The target is butirosin biosynthesis protein BtrG from Enterococcus.

Target sequence: MNHELSKTLPLFTYGSLMENFFNYELYLKDRIKEKPQKARMKGELYHLDTKGYPALLPGSQWVYGEVLELLDFEQDIQVLDQLEGFNQGVPNEYHREKTTVYGWNETTQSYDRPLTAYVYRYAVEHDPTFEQHRILLATGDWRHYMEKNTTKTSEKQES

Starting binder sequence: MIEEAARMIARPRGLTPQQVANHAFALMLYYGIRPVGPDYDSVLRTVVAVLREYFPPEEVEEIRRNIERIRREQ

All structures and binding outcomes here come from computation, not from experimental measurement.

## Step 1: Positions 8 and 26

Problem: Binder M8 rests on target L26, and binder A26 on target Y27, Q82 and L83. What follows from M to L at position 8 together with A to N at position 26?

Solution: The pair is predicted to destabilize the complex greatly, leaving no reliable pose. Neither edit can be blamed individually, and the start remains the running best.

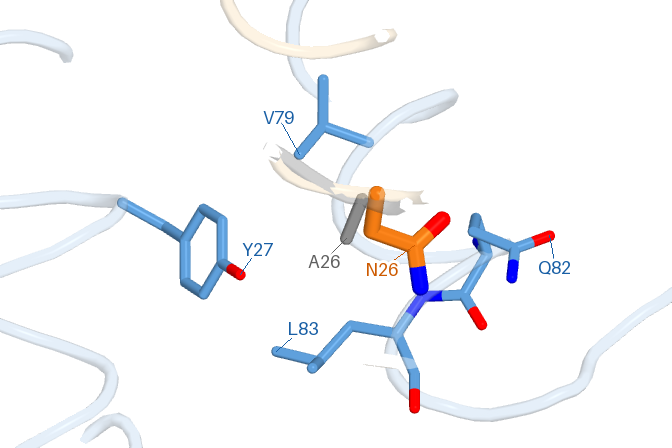
A to N at position 26, overlaid on the earlier pose, with the old side chain gray, the new one orange, and target Y27, V79, Q82 and L83 blue. Only one of the repeated predictions is pictured each time, with dashes for its possible hydrogen bonds; the text follows the consensus of the predictions, so the two can differ.

## Step 2: Position 30

Problem: Y30, in the binder's second helix, lies against target Y27, R31 and V79. How does Y to V at position 30 fare?

Solution: The predicted effect is negative, so tyrosine stays. Valine reaches the same partners, but binder L29 loses target Q82. The larger ring probably covers this patch more fully.

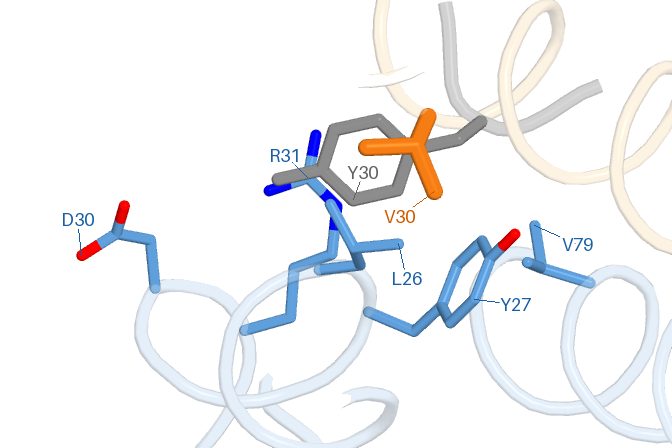
Y to V at position 30, with target L26, Y27, D30, R31 and V79.

## Step 3: Position 70

Problem: I70, in the binder's fourth helix, only grazes target Q82. What does I to W at position 70 do?

Solution: It is predicted to destabilize the complex severely and is dropped. The binder cannot be placed with confidence; perhaps the bulky indole disturbs its own helix packing.

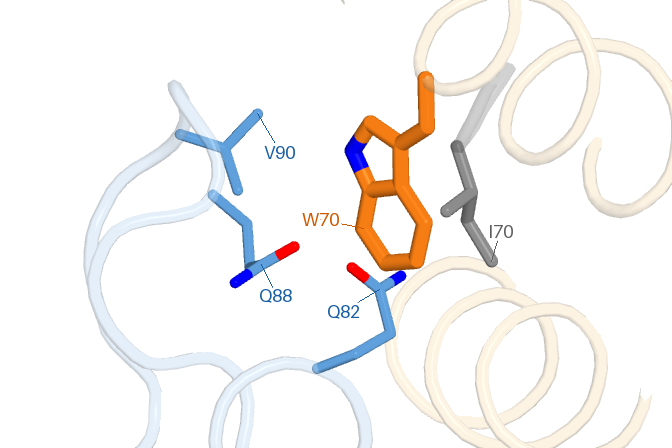
I to W at position 70, with target Q82, Q88 and V90.

## Step 4: Position 9

Problem: I9, in the binder's first helix, leans on target F22. What happens with I to F at position 9?

Solution: The predicted effect is strongly negative, and isoleucine remains. No dependable pose emerges. Aromatic rings can stack, but there may be too little room here.

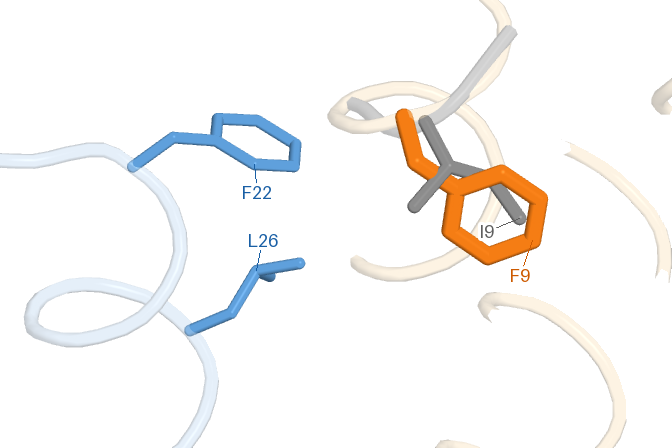
I to F at position 9, overlaid on the earlier pose, with target F22 and L26.

## Step 5: Position 8

Problem: M8, in the binder's first helix, meets target L26. What does M to L at position 8 do alone?

Solution: Leucine is predicted to destabilize the complex greatly and is discarded. The pose is again uncertain. This edit could account for step 1, leaving asparagine's effect unknown.

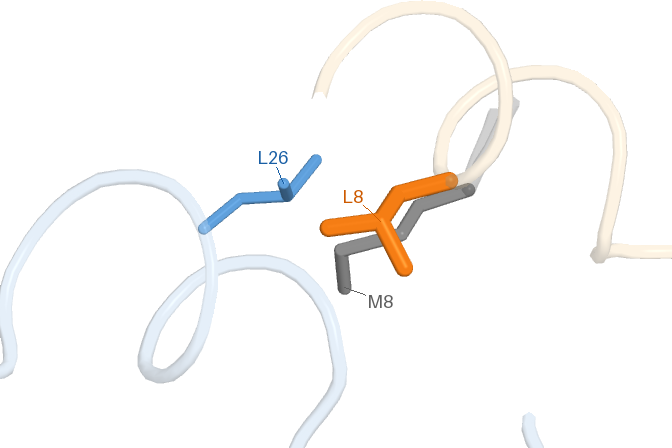
M to L at position 8, overlaid on the earlier pose, with target L26.

## Step 6: Position 8

Problem: At the same contact with target L26, how does M to I at position 8 compare with the running best?

Solution: The predicted effect is sharply negative, with no trustworthy pose, so methionine stays. Leucine and isoleucine both branch, which suggests that a flexible, unbranched chain fits more easily.

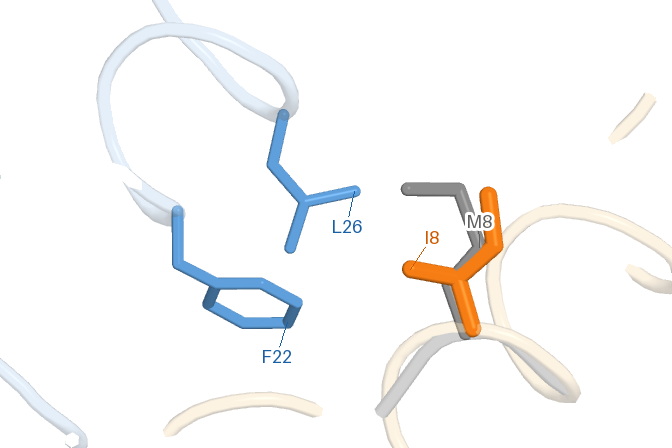
M to I at position 8, overlaid on the earlier pose, with target F22 and L26.

## Step 7: Positions 13 and 73

Problem: Binder loop residue R13 lies on target F22, while E73, in the binder's fourth helix, skims target Q88, G89 and V90. What comes of R to P at position 13 with E to A at position 73?

Solution: Together they are predicted to stabilize the complex, and both enter the running best. P13 just brushes target Q157, and A73 has no lasting target contact. Proline may stiffen the loop and alanine may favor the helix, but their contributions cannot be separated.

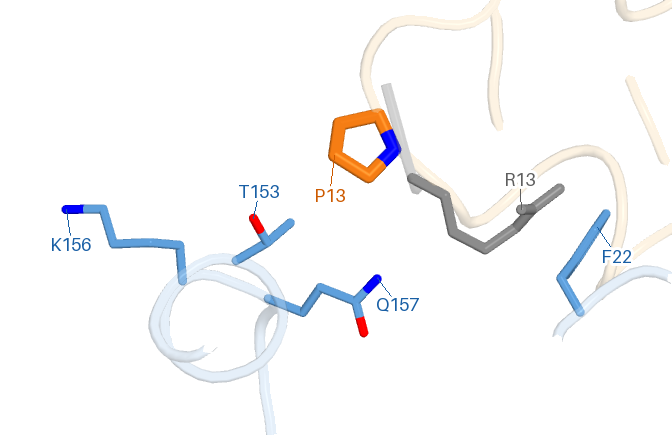
R to P at position 13, with target F22, T153, K156 and Q157.

## Step 8: Position 8

Problem: Binder M8 still rests on target L26. What about M to A at position 8?

Solution: Alanine is predicted to destabilize the complex and is not kept. It contacts target F22 instead, and its methyl group is probably too short to reach L26.

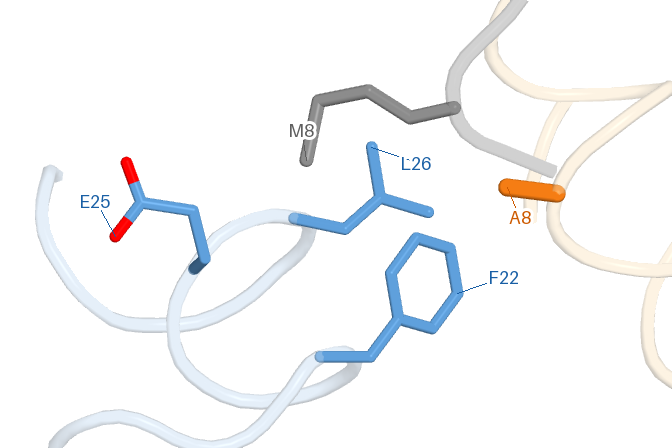
M to A at position 8, with target F22, E25 and L26.

## Step 9: Position 11

Problem: R11, in the binder's first helix, has no persistent target contact. What follows from R to Q at position 11?

Solution: The predicted effect is negative, so arginine stays. Glutamine also lacks a steady partner, although binder Q19 gains target Y53. The contacts do not explain the decline.

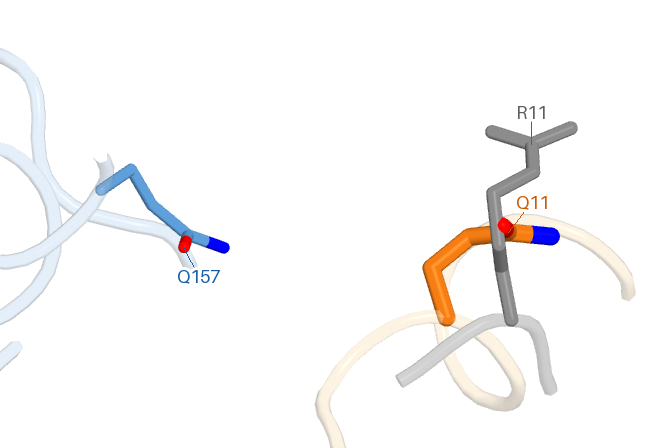
R to Q at position 11, with target Q157.

## Step 10: Position 26

Problem: A26, in the binder's second helix, now sits against target Y27. How does A to W at position 26 turn out?

Solution: Tryptophan is predicted to destabilize the complex severely and is set aside. No convincing pose remains, possibly because the indole crowds a close approach between binder and target helices.

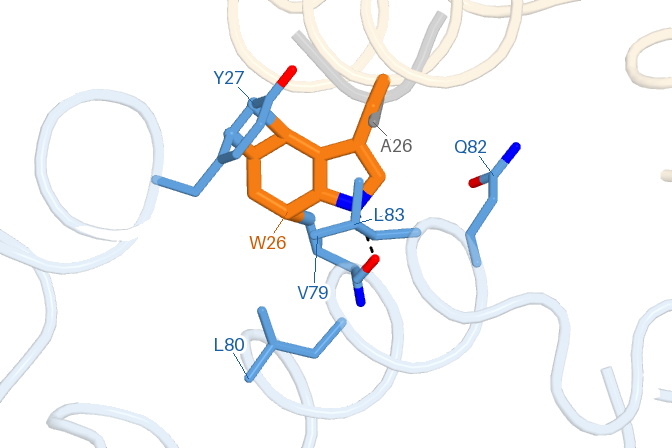
A to W at position 26, with target Y27, V79, L80, Q82 and L83.

## Step 11: Position 27

Problem: L27, in the binder's second helix, touches target L26. What does L to F at position 27 bring?

Solution: Its predicted effect is strongly negative, and leucine is retained. F27 lies on target Y27 instead, while binder M8 gains target F22. The ring may push the surfaces into a poorer fit.

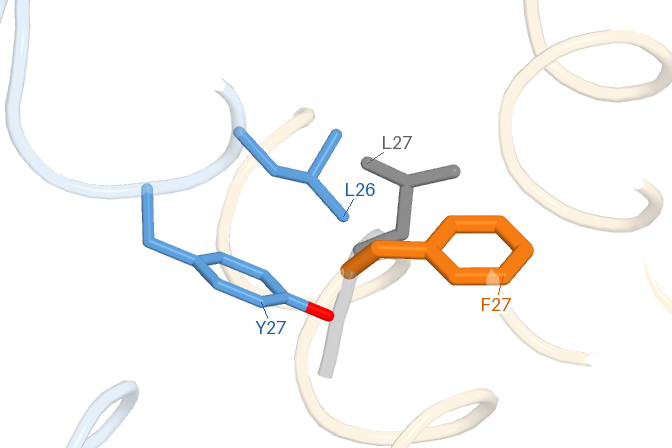
L to F at position 27, with target L26 and Y27.

## Step 12: Positions 34 and 70

Problem: Binder loop residue R34 grazes target Q78, and binder I70 brushes target Q82. What results from R to Q at position 34 with I to Q at position 70?

Solution: The pair is predicted to destabilize the complex greatly, and neither edit is kept. The pose is unresolved. I70 might support the binder's fold, though either edit could be responsible.

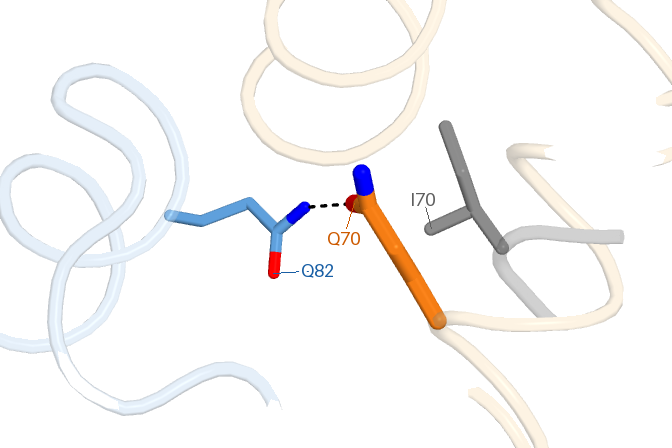
I to Q at position 70, with target Q82.

## Step 13: Position 12

Problem: Binder loop residue P12 rests on target F22. What happens with P to H at position 12?

Solution: The predicted effect is strongly positive, and H12 joins the running best. Its partner is still F22, so the flat imidazole plausibly suits that aromatic ring better than proline does.

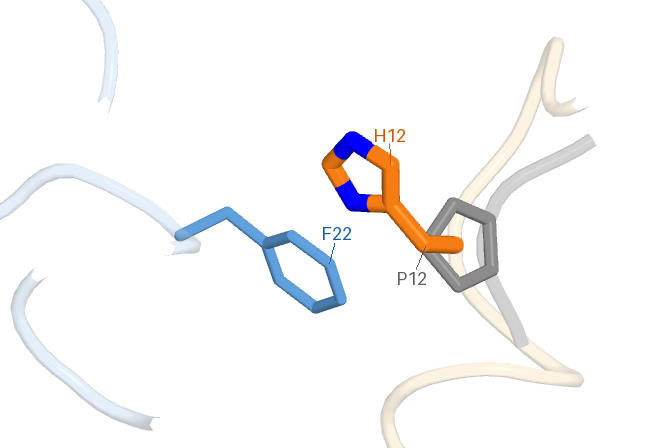
P to H at position 12, with target F22.

## Step 14: Position 46

Problem: T46, in the binder's third helix, has no persistent target contact. How does T to R at position 46 fare?

Solution: Arginine is predicted to stabilize the complex and is carried forward. It finds no steady target partner either, so contacts offer no explanation. Its greater helix propensity might contribute.

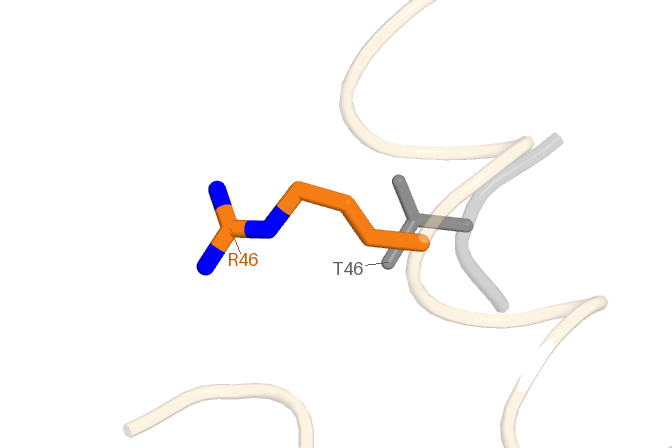
T to R at position 46, with no target residue near enough to draw.

## Step 15: Position 27

Problem: Binder L27 now only skims target Y27. What does L to F at position 27 do in this setting?

Solution: Once more the predicted effect is strongly negative, and leucine stays. F27 presses on target Y27, while binder H23 loses its packing there, suggesting competition for that ring.

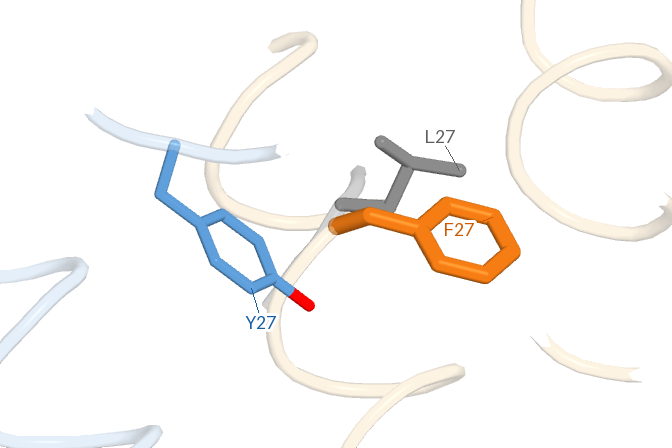
L to F at position 27, with target Y27.

## Step 16: Position 9

Problem: Binder I9 now lightly contacts target F22, L26 and Y27. What comes of I to V at position 9?

Solution: The predicted effect is roughly neutral, and the running best is unchanged. V9 grazes target F22 and L26. Binder L27 settles against target Y27 while binder H23 loses target L83, changes that may offset each other.

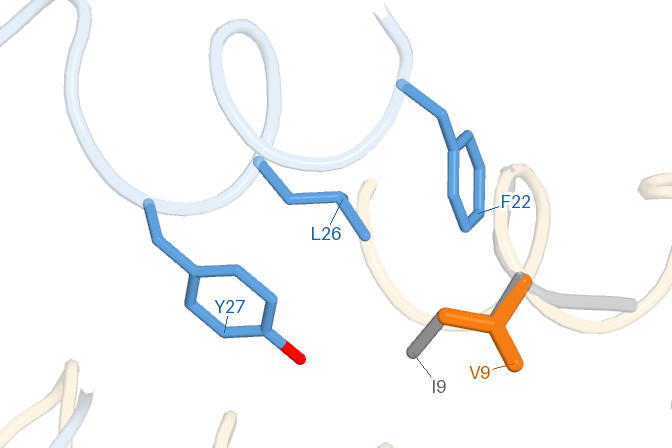
I to V at position 9, with target F22, L26 and Y27.

## What the predictions favor

The overall best is the design from step 14: MIEEAARMIARHPGLTPQQVANHAFALMLYYGIRPVGPDYDSVLRRVVAVLREYFPPEEVEEIRRNIERIRRAQ

It carries H12, P13, R46 and A73. Compared with the start, their combined predicted effect is strongly positive, and the interface is modelled with confidence.

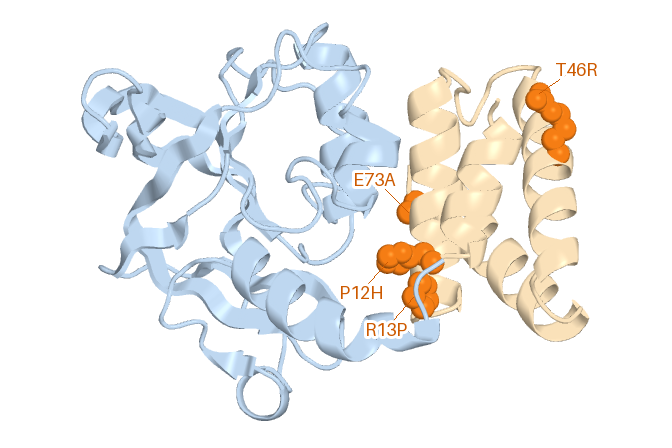
The whole final complex, with the target pale blue, the binder pale orange, and side chains that differ from the start as orange spheres.

The predictions favor a binder whose second helix covers target Y27 and its neighbors. Binder H23 lies against target F22, Y27 and L83 and hydrogen-bonds to Y27, including through backbone, while binder F25 and L29 meet target Q82. These binder positions are never varied, so their preferences remain untested. Along the same helix, the favored side chains are a small alanine at 26 against target Y27, leucine at 27, and a broad tyrosine at 30 across target Y27, R31 and V79.

Elsewhere in the binder, the predictions favor flexible methionine at 8 against target L26 and histidine at 12 against target F22. They also favor arginines at 11 and 46 and the pairing of P13 with A73, despite little direct contact. Position 9 accepts isoleucine or valine, and position 70 is best left as isoleucine. The choices predicted to weaken binding include branching or shortening at 8, valine at 30, and bulky aromatic rings at 9, 26, 27 and 70.